A methionine on one strand of the target, the HTH LytTR-type domain-containing protein from Lactococcus, lies against a cluster of oily side chains from a 71-residue minibinder. Every structure and binding outcome here is computed, not measured.

Target: MKVVVALVPKTQEEQIVFNIHALTDEHRALMARVKADEQQDIIATKGEKRYRILIKCILYFESVDKKTFVYTQDDVFEVKEKLYQIAGKLAEKKFIRISKSMILNLKKVEMIYPTLSGRFEAELDNHERVTISRKYVSELKHMLGMKGRNVE

Starting binder: MTAEEYVEKKFPKMVKEWSEYLGDEVTYSVEATEDEATVTVYRKNGNGEDVEMYTFKFEKIDGRWQIIALQ

Computed backbone of the complex, before any changes:
């Protein structure tokens, strides 16, 4: 199979085109790998309707009564995944677990306020404040380049 | 919004609250470009010297400032 690369202007949508005689299971496996590498949305529901939610629009996920919800600026949807599955799928996109019940998108955080209790408060782009529980601060520190600070 | 305007909205109240709680003078300095800002927060020690408390780093992305590092 020959591989060809053609650069396009920023105004043109990028694409991958398979010029093949027939669609095989090998082609389907390759398509699945390409899709997995370019995850840009998730599937969510509201009522009986299904939606594609852009990852860049997500503020946080919250688990409530064994259901998982995804929050955008203006709306709330349900997802089928559990928080640990979401954390795994979105780890490289700066989503972190901040409590037993919440996964936060760091790209939607305007400011972080350290507190004297060793917890942090995050102020989101919509001005909502969320607390990062002490147990989960270590991942925040890693993602923000923090080193442990000792009393000296 | 410029880096200086953004910092002026977020930092003065916070450093005043820290100063009141700690009993030390708390200040900050700003180093900024059009789309990046570094804010270093200091407290005074017993010798009147500035000691770093935190360093914040921000980037302006899609017209909005967001935190990218906190030391």
């Amino acid at each position: 199979m020959k591989v060809v690369v053609a650069l396009v202007p920023k105004t043109q949508e990028e694409q991958i085109v398979f010029n093949i005689h027939a669609l095989t299971d090998e082609h389907r496996a390759l398509m699945a790998r390409v899709k997995a590498d370019e995850q840009q949305d998730i599937i969510a529901t509201k009522g009986e309707k299904r939606y594609r939610i852009l990852i860049k629009c997500i503020l946080y996920f919250e688990s409530v009564d064994k259901k998982t919800f995804v929050y955008t600026q203006d709306d709330v949807f349900e997802v089928k995944e559990k928080l640990y599955q979401i954390a795994g799928k979105l780890a490289e996109k700066k989503f972190i677990r901040i409590s037993k019940s919440m996964i936060l998108n760091l790209k939607k955080v305007e400011m972080i306020y350290p507190t004297l209790s060793g917890r942090f408060e995050a102020e989101l782009d919509n001005h909502e404040r969320v607390t990062i529980s002490r147990k989960y601060v270590s991942e925040l520190k890693h993602m923000l380049g923090m080193k442990g600070r000792n009393v000296e | 919004m410029t880096a200086e305007e953004y910092v002026e909205k977020k930092f003065p109240k916070m450093v005043k609250e820290w100063s009141e709680y700690l009993g030390d003078e708390v200040t900050y300095s700003v180093e900024a470009t059009e789309d990046e800002a570094t804010v270093t927060v200091y407290r005074k020690n017993g010798n009147g010297e500035d000691v770093e408390m935190y360093t914040f780093k921000f980037e302006k992305i899609d017209g909005r400032w967001q935190i990218i590092a906190l030391q």

That methionine is M111, met by the binder's F11, M14, F56 and F58. The binder's first helix runs past target E110, Y113, P114 and L116, while its fourth strand makes backbone hydrogen bonds to target E110 and L144. Each trial mutates the running best, initially the starting binder.

## Trial 1

Is Y21L/I67L likely to make the binder stickier? No, likely far less sticky. Helix residue Y21 rests on target L116, and strand residue I67 on target V109, M111 and I112. The variant cannot be placed reliably. Leucine favors strands less than isoleucine does, but either mutation could be responsible.

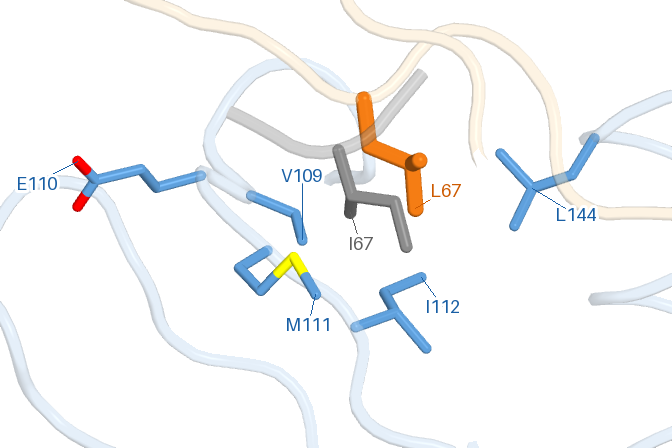
I67L near target V109, M111 and I112, with the old side chain gray, the new one orange and target residues blue. These views use one predicted model apiece and draw its polar contacts as dashes; the discussion ignores those that don't recur across predictions.

## Trial 2

Is Y21M/Y54I favorable for predicted binding? It is strongly unfavorable. Y54, on the third strand, lies against target P114, and aromatic faces generally suit proline rings. Both replacements are oily but ringless, and no dependable complex emerges.

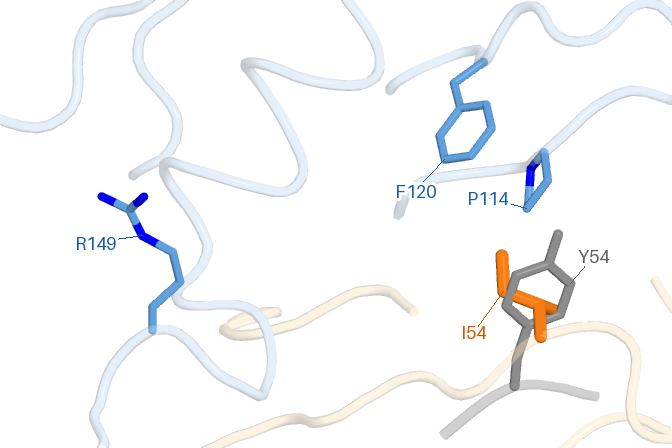
Y54I near target P114 and F120.

## Trial 3

Is K10Y/M53F predicted to be a stronger binder? No, a weaker one. The binder's K10 forms salt bridges with target E110 and E123. Tyrosine hydrogen-bonds to E110 and touches M111 but gives up the charge, a cost that F53's new contact with target V151 may not repay.

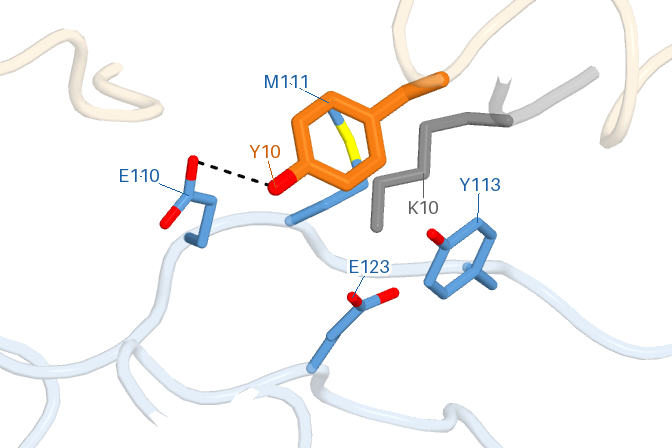
K10Y near target E110, M111 and E123.

## Trial 4

Is Y54L/W65Y expected to harm or help the complex? It is predicted to do great harm, leaving the binding position uncertain. The ring beside target P114 is gone again. W65, on the fourth strand, only grazes target E110, though it might support the binder's own fold.

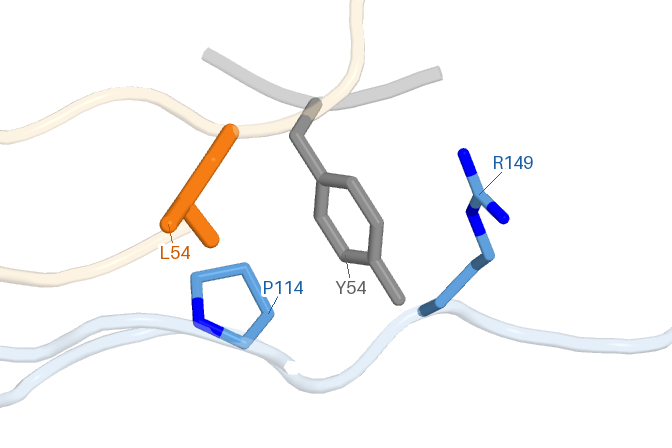
Y54L near target P114 and R149.

## Trial 5

What would you anticipate from Y21L/F56R? A steep decline in predicted binding, with no trustworthy placement. Besides shrinking the side chain against target L116, this puts a charge on the third strand where F56 covers target M111 and P114, probably a poor place for one.

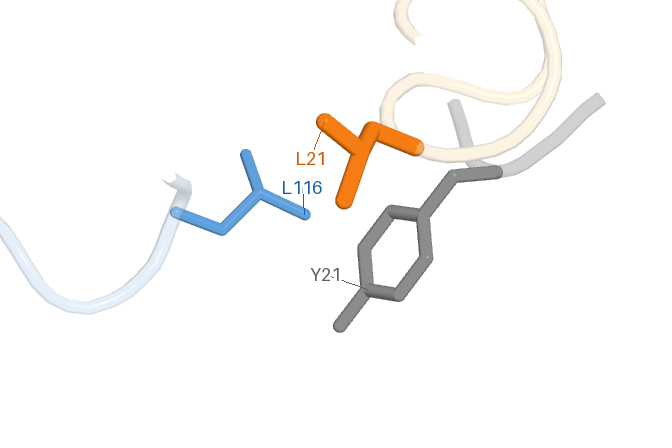
Y21L near target L116, with the variant laid onto the earlier design's pose.

## Trial 6

Does Y6V/F56E improve predicted binding? No, it is a large regression. Helix residue Y6 hydrogen-bonds to the backbone of target E110, which valine's side chain cannot do. Glutamate brings the opposite charge to position 56, and the complex is again unresolved, suggesting that neither charge suits this oily patch.

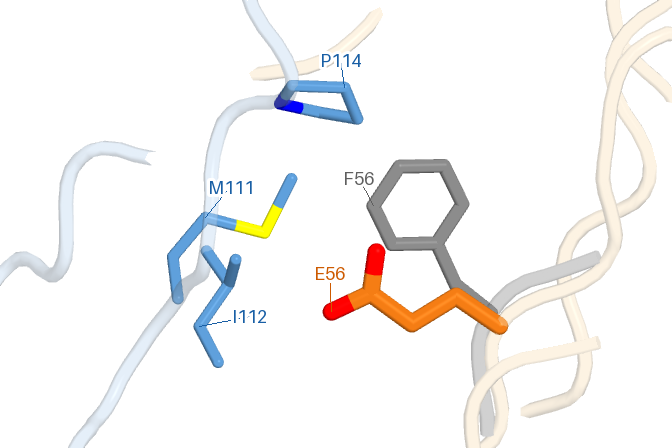
F56E near target M111 and P114, with the variant laid onto the earlier design's pose.

## Trial 7

Is K10H/W18Y likely to make the binder stickier? Yes, likely stickier, and it becomes the running best. H10 trades the salt bridges for hydrogen bonds to target E110 and Y113 and contact with M111, while the binder's K9 now pairs with E110. Where W18 leaned on target P114, Y18 hydrogen-bonds to its backbone and touches L116. Either well-placed polar ring could explain the gain.

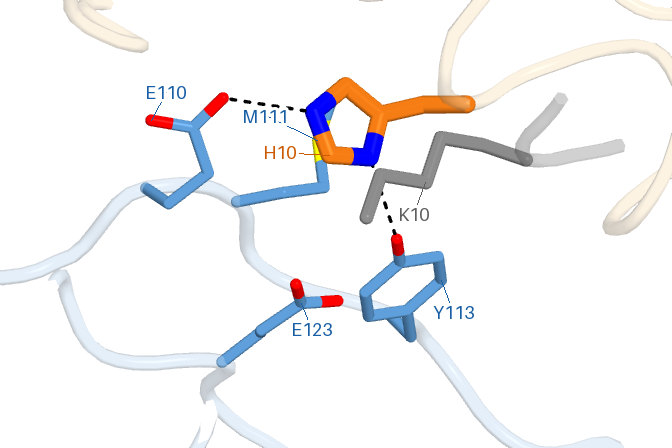
K10H near target E110, M111 and Y113.

## Trial 8

Is R64Q/I67Y favorable for predicted binding? It is strongly unfavorable, with no credible complex. On the fourth strand, R64 bonds to the backbone of target K107 and V109 and forms a salt bridge with D125. Glutamine lacks that charge, and tyrosine may be too bulky where I67 meets target I112 and L144.

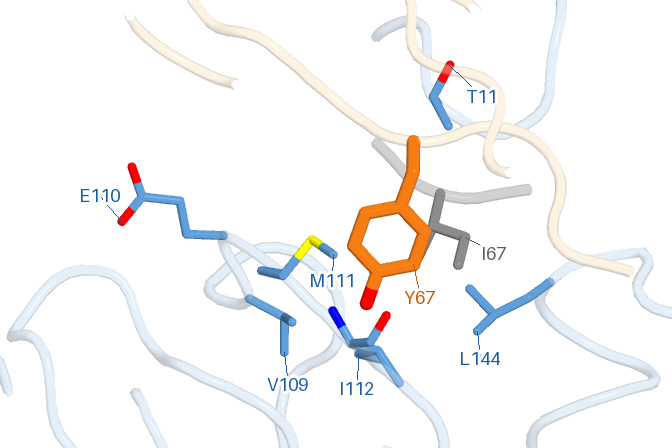
I67Y near target I112 and L144.

## Trial 9

Is L22I/D62V predicted to be a stronger binder? No, about the same. I22 only brushes target L116, and loop residue 62 loses its faint target contacts. The binder shifts, and Y18 loses its hold, but the binder's K13 gains a salt bridge with target E123, perhaps compensating.

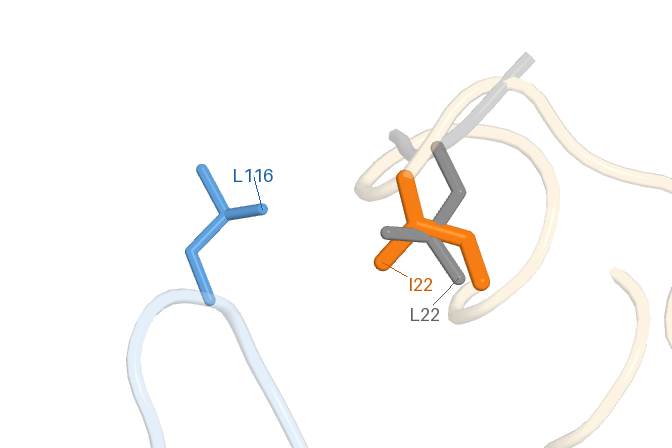
L22I near target L116, with the old binder laid onto the new pose.

## Trial 10

Is M53G/Y54P expected to harm or help the complex? It is predicted to harm it. M53 had little target contact, and P54 still touches target P114. However, glycine and proline tend to unsettle strands, which may explain why H10 loses its bond to target Y113 and Y18 its bond to P114.

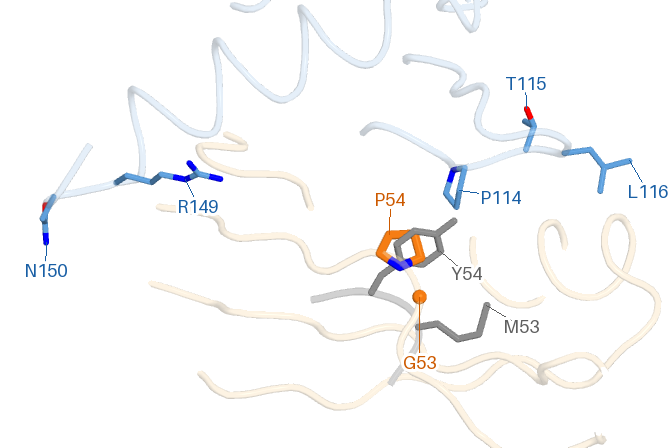
M53G/Y54P near target P114, L116 and R149.

## Trial 11

What would you anticipate from H10Y/Y21R? A decline in predicted binding. R21 still reaches target L116, though a charged group suits leucine poorly. Y10 keeps the contacts with target E110 and M111 but loses the hydrogen bond to Y113, hinting that histidine fits better.

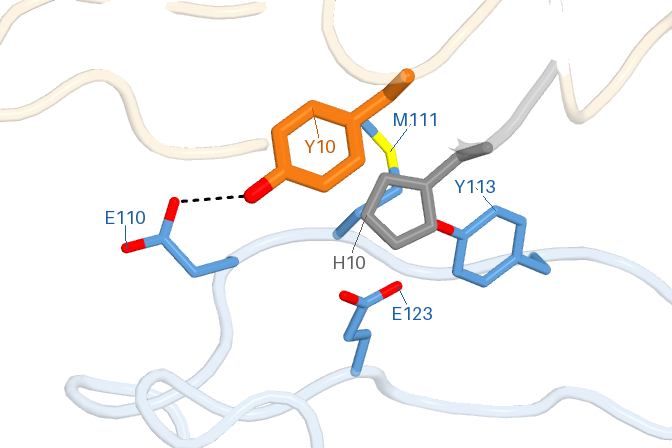
H10Y near target E110, M111 and Y113.

## Trial 12

Does D35Y/A69K improve predicted binding? No, it is neither better nor worse. Loop position 35 has no steady target contact before or after. On the fourth strand, A69 skims target L144 and K69 reaches G145, apparently adding little.

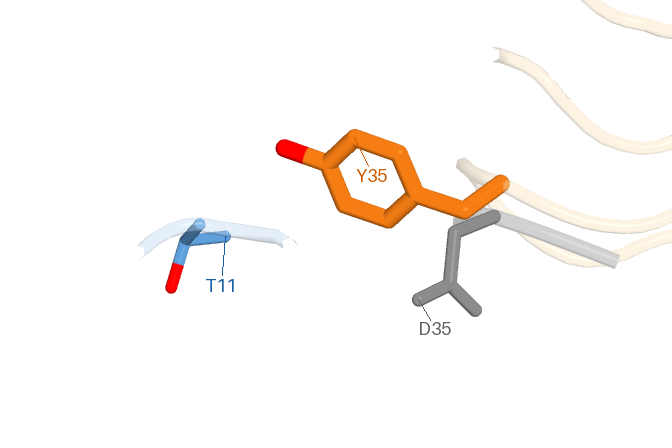
D35Y near target T11.

## Trial 13

Is H10E/Y54L likely to make the binder stickier? No, likely far less sticky, and its placement is unreliable. Glutamate replaces histidine's hydrogen-bonding ring with a negative charge near target E110 and E123, inviting repulsion. The ring against target P114 also goes, so the blame cannot be divided.

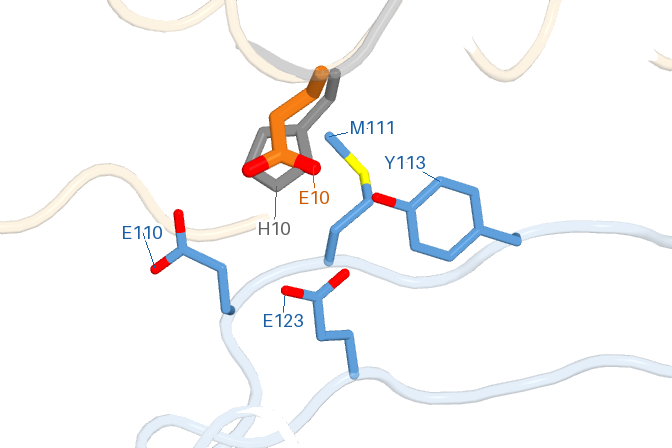
H10E near target E110, Y113 and E123, with the variant laid onto the earlier design's pose.

## Trial 14

Is Y6F/E52I favorable for predicted binding? It is favorable, and becomes the running best. F6 gives up tyrosine's backbone hydrogen bond and M111 contact to lie against target E110. R64 loses its backbone bonds, but I67 now pairs backbone to backbone with target V109 and E110. Position 52 has no steady target contact either way, though isoleucine may stabilize the third strand. Either mutation could underlie the closer pairing.

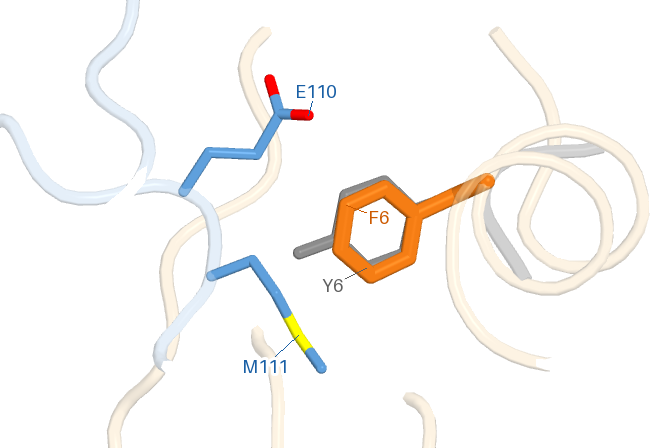
Y6F near target E110 and M111.

## Trial 15

Is F11M/K60Q predicted to be a stronger binder? No, a weaker one. The binder's M11 still touches target M111, and strand position 60 still only grazes target K10. Elsewhere, Q66 loses target K107, and R64 nears the like-charged target K108. A flexible methionine may fit less firmly than a ring, but the contacts give no clear cause.

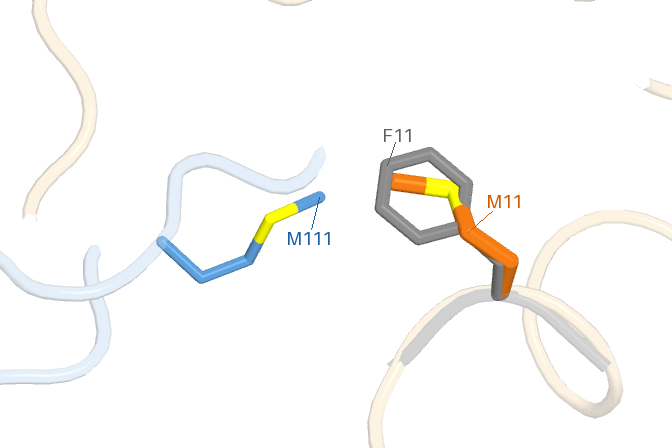
F11M near target M111.

## Trial 16

Is F56L/R64K expected to harm or help the complex? It is predicted to do great harm. K64 forms a salt bridge with target D125 and bonds to the V109 backbone. Yet L56 scarcely reaches target M111 and loses P114, and I67's backbone pairing disappears. The smaller side chain at 56 is the likelier cause.

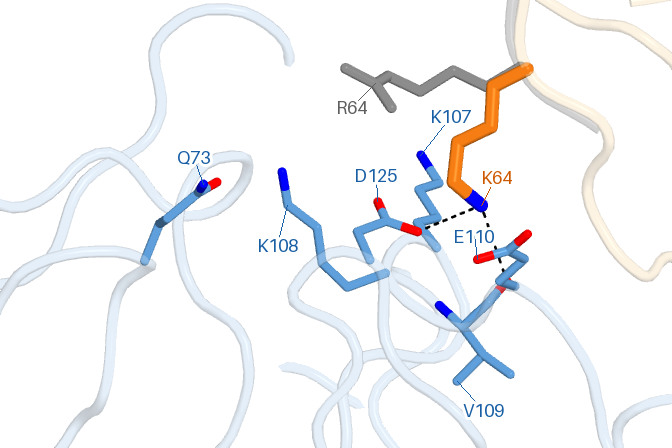
R64K near target V109 and D125.

## Trial 17

What would you anticipate from H10S/L22I? A steep decline in predicted binding. Serine keeps the hydrogen bond to target Y113 but loses E110 and M111, and the binder's M14 leaves Y113. Position 22 has no steady target contact either way, so the missing histidine ring is the main suspect.

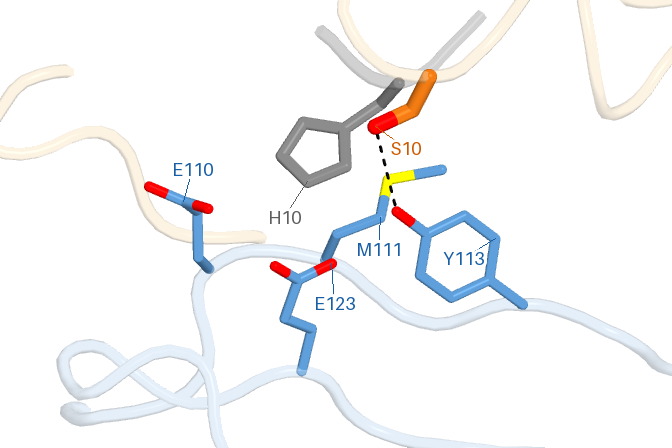
H10S near target E110, M111 and Y113.

## What this target wants

The overall best carries Y6F/K10H/W18Y/E52I and is predicted to bind far better than the start, with a confidently modelled interface.

Final binder: MTAEEFVEKHFPKMVKEYSEYLGDEVTYSVEATEDEATVTVYRKNGNGEDVIMYTFKFEKIDGRWQIIALQ

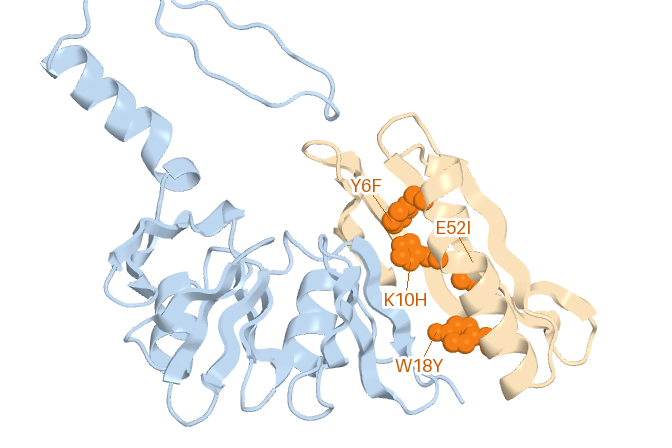
The final complex, with the target pale blue, the binder pale orange and side chains that differ from the start as orange spheres.

The predictions favor aromatic cover for the target's oily patch: binder F11, F56 and F58 against M111, Y54 and F56 against P114, and Y21 against L116. They favor polar rings alongside, with binder H10 bonding to target E110 and Y113, and Y18 to the P114 backbone. Binder F6 lies against E110, while K9 supplies positive charge for E110 and E123.

On the binder's fourth strand, they favor nonpolar I67 and L70, which touch target I112 and pair with the target backbone at V109, E110 and L144.

Because mutations came in pairs, each warning is an inference. The predictions argue against charge or a smaller side chain at binder position 56, losing the rings at 11, 21 or 54, replacing I67, putting tyrosine, serine or glutamate at 10, and placing glycine and proline in the third strand.